Substitutions in a minibinder against a DUF4376 domain-containing protein

The surface we are looking at belongs to a DUF4376 domain-containing protein. It is assembled from helices, strands and loops, and it offers a binder a stretch of methionines, leucines, isoleucines and valines, interspersed with serines and positively charged side chains.

The target sequence: MPSLSKHDPLAIMPATAENITKVADVMQSMLITSKGSLRYTAEDERRMNAILRTLTPGDSTSTTAWKMADNSFVTLTFEELRDLMTEADSLAGPRIVSVFSRAQMLKGKLEAGERVTMRDIASEAWS

The starting minibinder, 82 residues long: MSEEEREDEEKLFLVLVLWNLLKESKDEFSEFAKEIIEEEDEDEDDDDEEIEAEFWMRVMSTLKKEAMEYMRRFRRRRRRRR

Co-folded model of the target and the binder:
């Protein structure tokens, strides 16, 4: 057992530009919505639109279950799914911009010869 | 949803993403762990794989602990909103 300290192993693990890119790619598609964390890719949007066409507006018994980013399911009516998609559309652009900005800042540190660690990746919001 | 709830949920998701990334990059992690083992003045290969495995487990345990912490805080806040 090392006697040195309660060391944070993430703070000493160097991150690469590839690590930053991979995290950014995942975080870019994750939106924090009123219903929870939603993965919202172009494919997800297409599937949501297709499901909307199967639901009866105004019918509280006409629902679908949608899998959220944390693998939980939310049950949605036509109006709830439509409203969620509207919310997601409004969040998507700013999310892409903020994630790209964060990734560029971290990669810029690497290019300047500064050290970037896995703790640096984990310690700030990417929004 | 409050700003604090959004921050906690994002941190949880980020920690989970990082956890999966590190699982996929185990070879890169193993190379780094060898540098830590060398600093302990080990001259043989008797325990090198065991020490490396212990460090890996400490990294993954740290991420799991943080994920559980953010999840617990998020669930506590949701209950208070009732």

Every structure and every effect on binding that we discuss is computed rather than measured.

The binder meets this surface with two helices. The first runs from the target's Ile32 and Ser37, past its Met27 and Ala122, to its Met13, while the second covers the target's Pro9 and Leu10. At each step, a script makes one or two substitutions in the parent sequence, meaning the best binder design so far, and we compare the variant with that parent.

Step 1. We begin with Leu18Ala and Phe29Val together, and the variant is predicted to bind worse. In the parent's first helix, Leu18 rests on the target's Ile121 and Ala122, and Phe29 on the target's Met13. The variant cannot be placed reliably on the target. Both substitutions remove hydrophobic bulk, a plausible cause, but we cannot divide the cost between them.

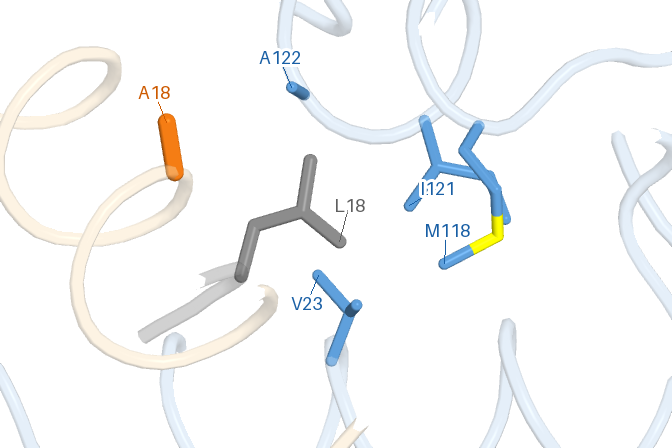
Leu18Ala near the target's Ile121 and Ala122, with the old side chain in gray, the new one in orange and target residues in blue. These views use one predicted model apiece and draw its polar contacts as dashes; some don't hold up in repeat predictions, and the text doesn't count them.

Step 2. Lys11Ala leaves predicted binding about the same. From the binder's first helix, the lysine donates a hydrogen bond to the backbone of the target's Ser123, whereas alanine makes no lasting contact. That bond apparently contributes little, and the parent sequence stays as it is.

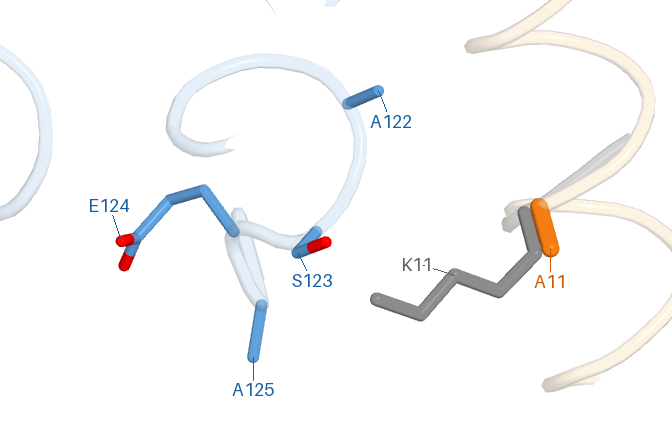
Lys11Ala beside the target's Ala122, Ser123, Glu124 and Ala125.

Step 3. With Glu28Pro and Leu63Tyr, the design is predicted to bind far worse. The binder's Glu28 only grazes the target's Asn19, while its Leu63, in the second helix, lies against the target's Leu10. No dependable arrangement emerges for the variant. Proline may disrupt the first helix, and tyrosine may be too large for the leucine's place; either could account for the loss.

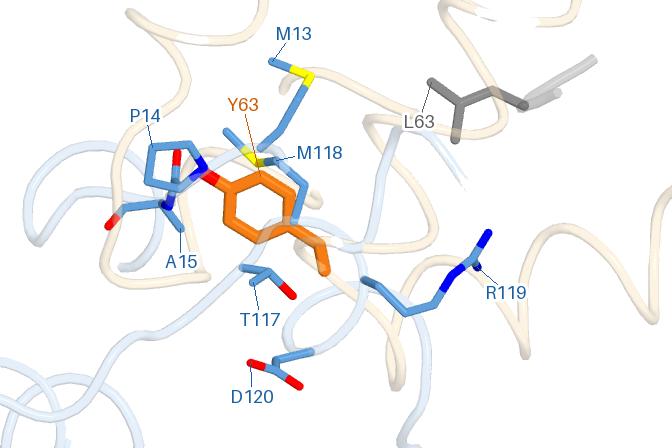
Leu63Tyr, overlaid on the parent's pose, with the target's Met13, Met118 and Arg119.

Step 4. Next comes Ser25His, which is predicted to bind about as well as the parent. This first-helix serine has no persistent partner, and histidine reaches the target's Lys22 to form a hydrogen bond. Elsewhere, the binder's Arg58 gains a bond to the backbone of the target's Ser5, and the binder's Phe13 loses touch with the target's Met27. There is no net benefit, so we keep serine.

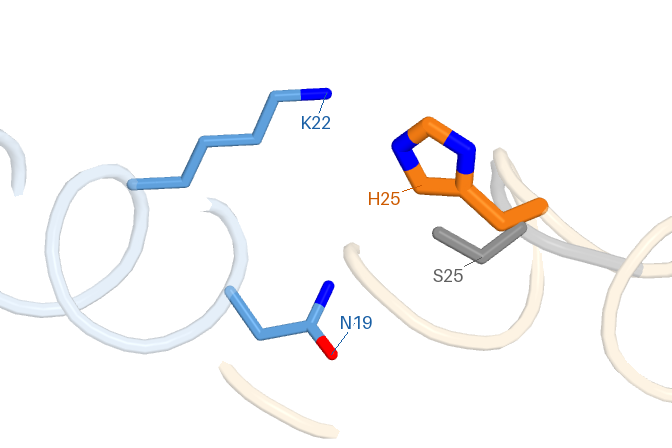
Ser25His with the target's Asn19 and Lys22.

Step 5. Reversing a charge with Glu66Arg gives a design predicted to bind worse. In the second helix, the binder's Glu66 forms a salt bridge with the target's Arg119. The variant's placement is uncertain, but a reasonable inference is that we have exchanged an attraction for a repulsion between two positive side chains.

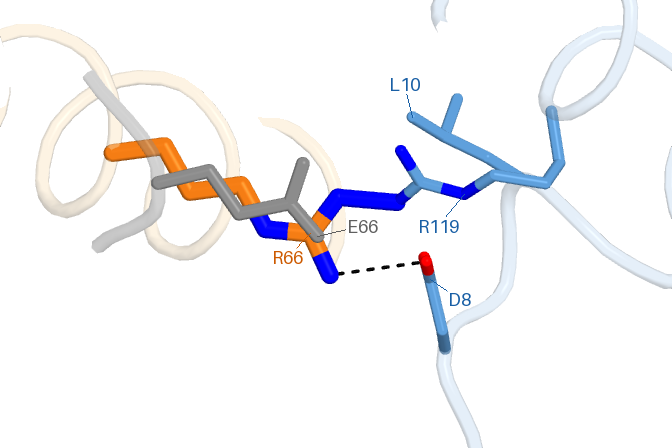
Glu66Arg with the target's Asp8, Leu10 and Arg119.

Step 6. The Leu22Glu variant is predicted to bind far worse. The leucine, in the first helix, sits against the target's Met13, and with glutamate there is no trustworthy complex to inspect. A carboxylate is costly to remove from water, so this hydrophobic spot probably accommodates it poorly.

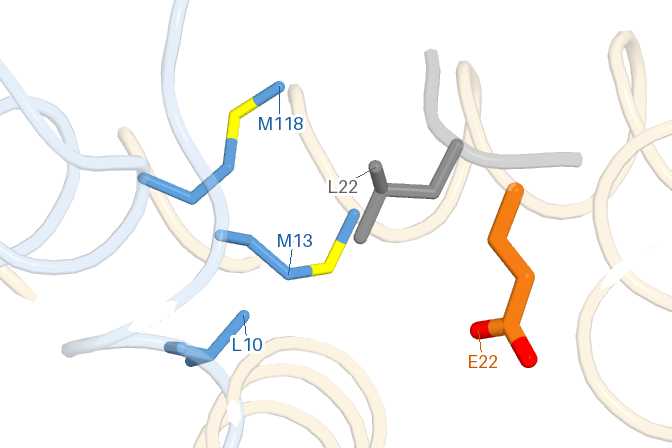
Leu22Glu, superimposed on the parent's pose, among the target's Leu10, Met13 and Met118.

Step 7. The Phe13Asp variant is predicted to bind better. Phenylalanine, in the first helix, touches the target's Met27, Met30 and Ala69. Aspartate still touches both methionines and adds a hydrogen bond to the target's Ser37, while the binder's Glu9 loses its bond to that serine's side chain. A short hydrogen-bond acceptor seems to suit this boundary between nonpolar and polar surface better than a ring does. Phe13Asp enters the parent sequence.

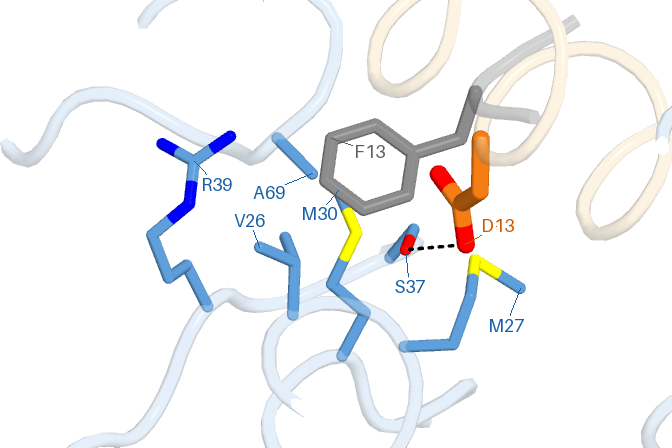
Phe13Asp with the target's Met27, Met30, Ser37 and Ala69.

Step 8. When we combine Leu22Lys with Glu66Lys, the design is predicted to bind far worse. The parent uses these positions to cover the target's Met13 and to pair with its Arg119, and the variant's own contacts cannot be read with confidence. Neither lysine is tested alone, but the result agrees with steps 5 and 6: one puts charge on a hydrophobic spot, and the other brings like charges together.

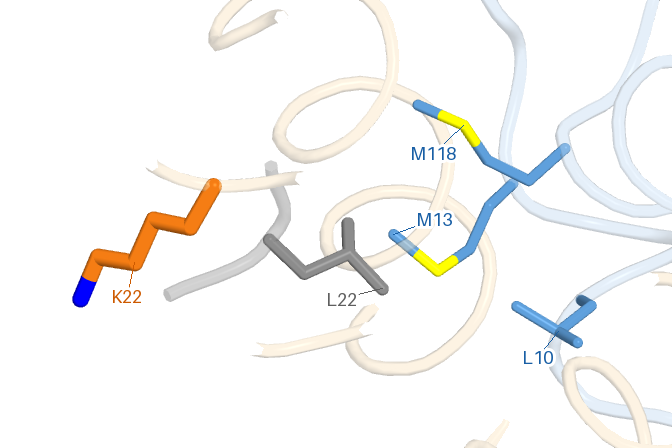
Leu22Lys, laid over the parent's pose, among the target's Leu10, Met13 and Met118.

Step 9. Arg58Lys makes no appreciable difference to predicted binding. In the second helix, arginine just brushes the target's Pro9, and lysine settles against it more fully. Both are long and positively charged, which may be why they are interchangeable here. Arginine stays.

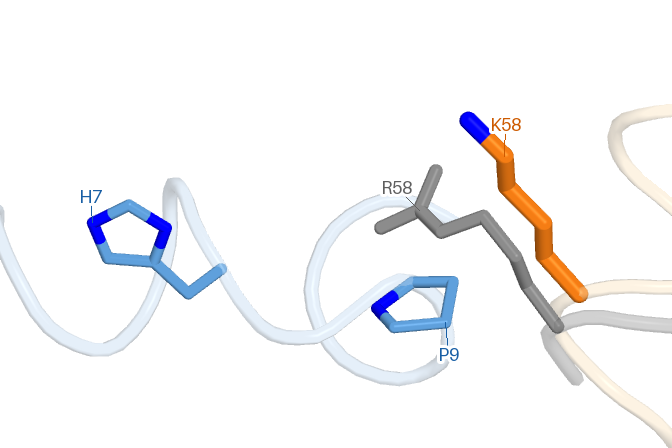
Arg58Lys near the target's His7 and Pro9.

Step 10. Now take Glu9Leu with Phe32Trp, a pair predicted to bind better. Early in the first helix, leucine keeps the glutamate's contacts with the target's Ile32 and Gly36 but gives up those with its Ser37. Farther along, tryptophan spans the target's Ile12, Met13 and Pro14, where the parent's phenylalanine reaches only Pro14. The binder's Arg58 also gains contact with the target's Pro9, and the binder's Glu10 loses a bond to the backbone of the target's Trp126. Broader hydrophobic coverage is a likely explanation, though neither substitution can claim the credit alone. Both are carried forward.

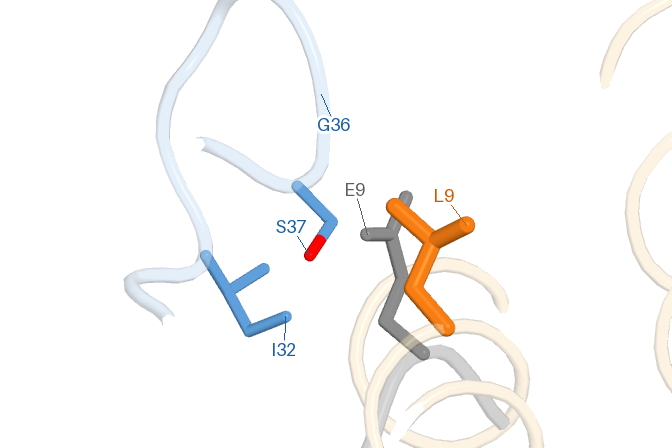
Glu9Leu beside the target's Ile32, Gly36 and Ser37.

Step 11. With Leu14Val, predicted binding is essentially unchanged. This first-helix leucine nestles among the target's Met27, Ala122 and Trp126; valine retains those neighbors and adds the target's Ile121. The pocket appears to accept a somewhat smaller aliphatic side chain, but the parent sequence keeps leucine.

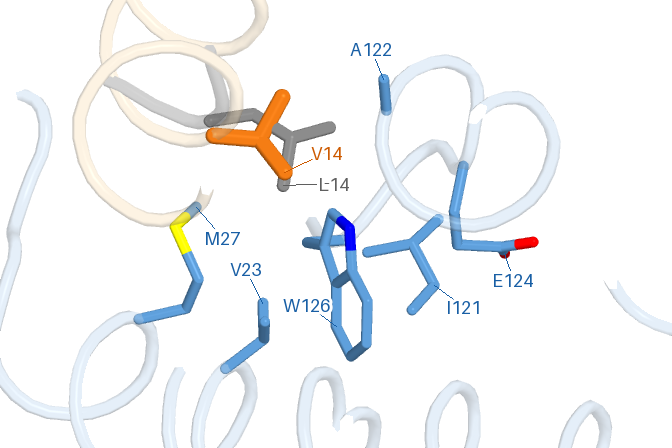
Leu14Val among the target's Met27, Ile121, Ala122 and Trp126.

Step 12. Leu9Lys and Leu21Asp together yield a design predicted to bind far worse. In the parent's first helix, Leu9 covers the target's Ile32 and Gly36, and Leu21 lies along the target's Asn19 and Lys22. The variant finds no convincing position on the target. Losing nonpolar contact at either site could be responsible, and any attraction between the aspartate and the target's Lys22 seems insufficient to compensate.

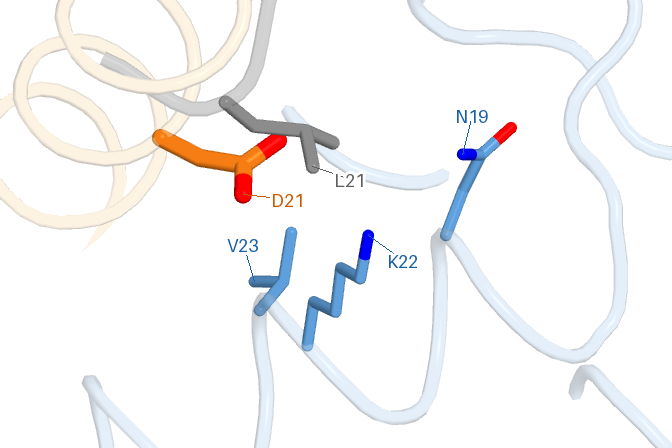
Leu21Asp, overlaid on the parent's pose, with the target's Asn19, Lys22 and Val23.

Step 13. The combination of Val17Met and Phe29Val is predicted to bind far worse. At binder position 17, methionine keeps the valine's contacts with the target's Val23 and Val26 but loses the target's Met27. At binder position 29, valine scarcely reaches the target's Met13, which the ring covers in the parent. Phe29Val also features in the loss at step 1, making it a suspect, but neither step isolates it.

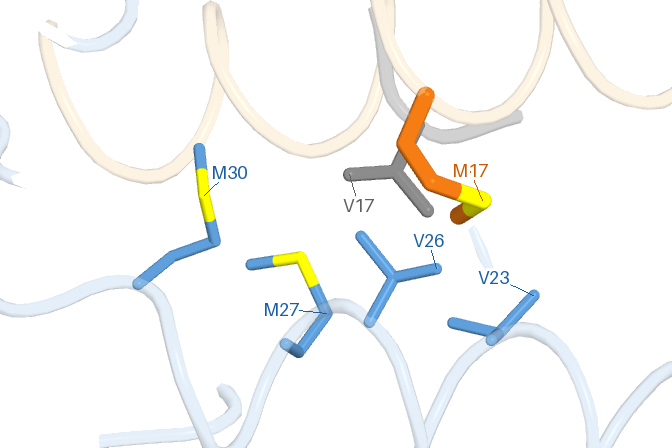
Val17Met with the target's Val23, Val26, Met27 and Met30.

Step 14. Leu63Ile, an exchange of isomers in the second helix, is predicted to bind better. Both side chains rest on the target's Leu10, so the local contact does not explain the gain. Elsewhere, the binder's Leu18, Leu21 and Ile37 pick up the target's Leu10, Met118 and Leu4, respectively, while the binder's Glu10 and Arg58 let go of the target's Ser127 and Pro9. The different branching may reseat the helices a little. This becomes the parent sequence.

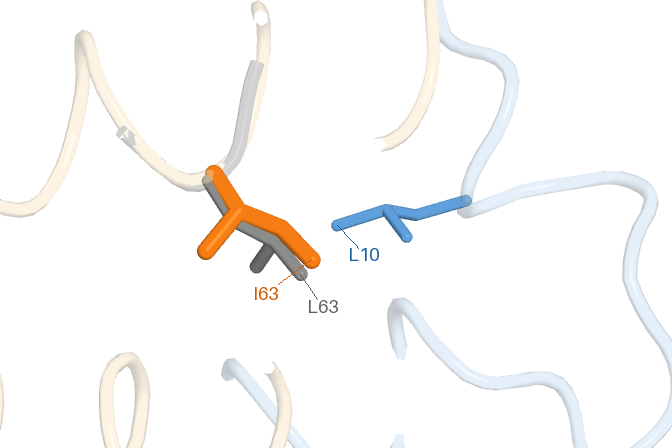
Leu63Ile beside the target's Leu10.

Step 15. Pair Lys11Arg with Ser25Thr, and the design is predicted to bind worse. Lysine bonds to the backbone of the target's Ser123, and arginine extends this to the target's Ala122 and Glu124. Threonine skims the target's Lys22, where serine has no regular contact. Meanwhile, the binder's Leu14 and Glu39 lose the target's Ile121 and Met1, respectively. Additional hydrogen bonds do not guarantee a better prediction.

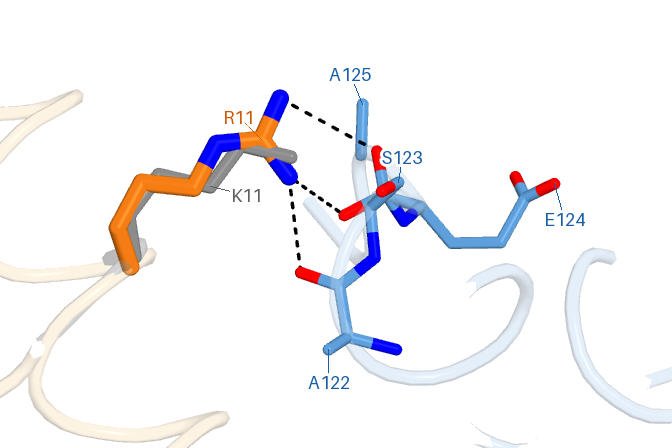
Lys11Arg beside the target's Ala122, Ser123, Glu124 and Ala125.

Step 16. With Leu14Tyr, the binder is predicted to bind far worse. Leucine contacts the target's Met27, Ile121, Ala122 and Trp126. Of these, tyrosine keeps only Met27, meeting the target's Val23 and Ala125 instead. Since valine is tolerated here, the likely trouble is a large ring with a polar tip that does not fit the pocket.

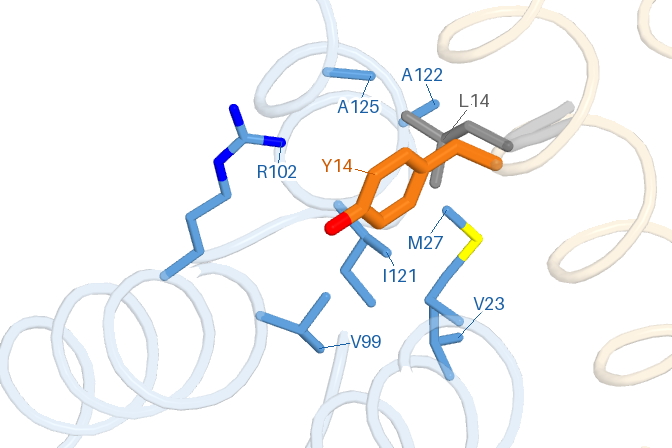
Leu14Tyr among the target's Val23, Met27, Ile121, Ala122 and Ala125.

Step 17. Ser25Thr, now on its own, is predicted to bind worse. Again a serine with no stable partner gives way to a glancing contact with the target's Lys22. The binder's Lys11 loses its bond to the target's Ser123, and the binder's Ile36 and Ile37 leave the target's Leu4. This substitution could therefore account for step 15. Because the larger histidine is tolerated, the cause may be threonine's branching next to the helix backbone.

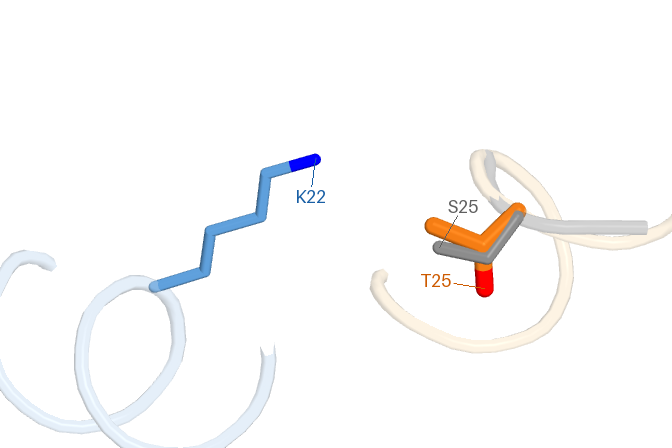
Ser25Thr near the target's Lys22.

Step 18. Phe29Gln produces a design predicted to bind worse. The ring lies on the target's Met13, whereas glutamine holds no consistent contact, and the binder's nearby Trp32 loses the target's Ile12. Methionine pairs well with aromatic rings, and a flexible amide is probably a poor replacement. Phenylalanine stays.

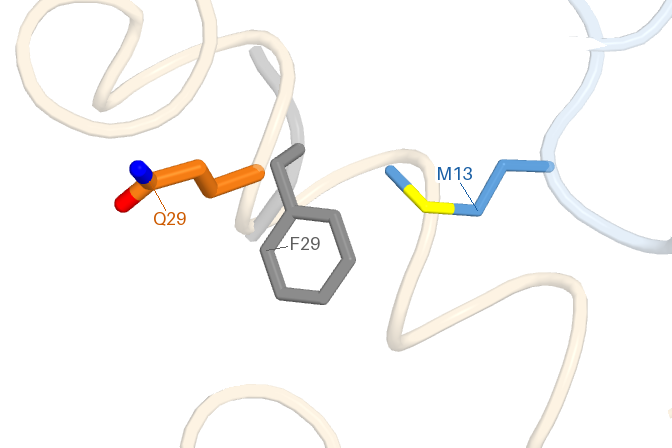
Phe29Gln beside the target's Met13.

The best design overall is the one from step 14. It carries Glu9Leu, Phe13Asp, Phe32Trp and Leu63Ile, its interface is modelled with confidence, and it is predicted to bind far better than the starting design.

Its sequence: MSEEEREDLEKLDLVLVLWNLLKESKDEFSEWAKEIIEEEDEDEDDDDEEIEAEFWMRVMSTIKKEAMEYMRRFRRRRRRRR

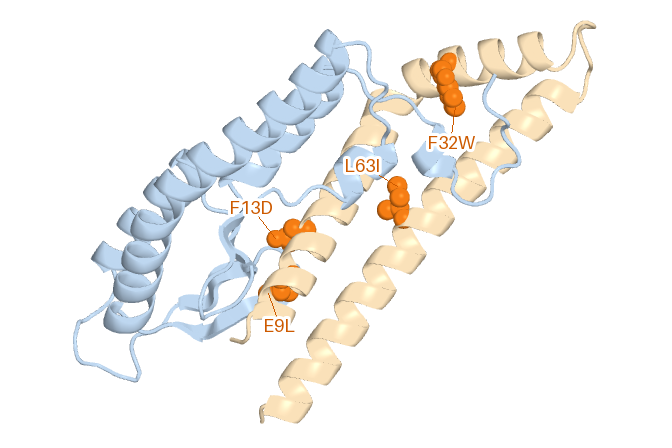
The whole final complex, with the target in pale blue, the binder in pale orange and the side chains that differ from the start as orange spheres.

So what does this target want from a binder? The predictions favor a long hydrophobic face with a few well-placed polar groups. On the binder's first helix, that means leucine or valine at position 14, in the pocket by the target's Met27 and Trp126, along with leucine at 22 and phenylalanine at 29. Nonpolar residues at binder positions 9, 17, 18 and 21 and tryptophan at 32 also look favorable, although that evidence comes only from paired substitutions. On the second helix, isoleucine at 63 is preferred against the target's Leu10.

Among the binder's polar positions, the predictions favor aspartate at 13, bonding to the target's Ser37, and glutamate at 66, facing the target's Arg119. Binder position 11 tolerates alanine and 58 tolerates lysine. The things to avoid in the binder, as far as these predictions go, are charge at 22, positive charge at 66, tyrosine at 14, threonine at 25 and loss of the ring at 29.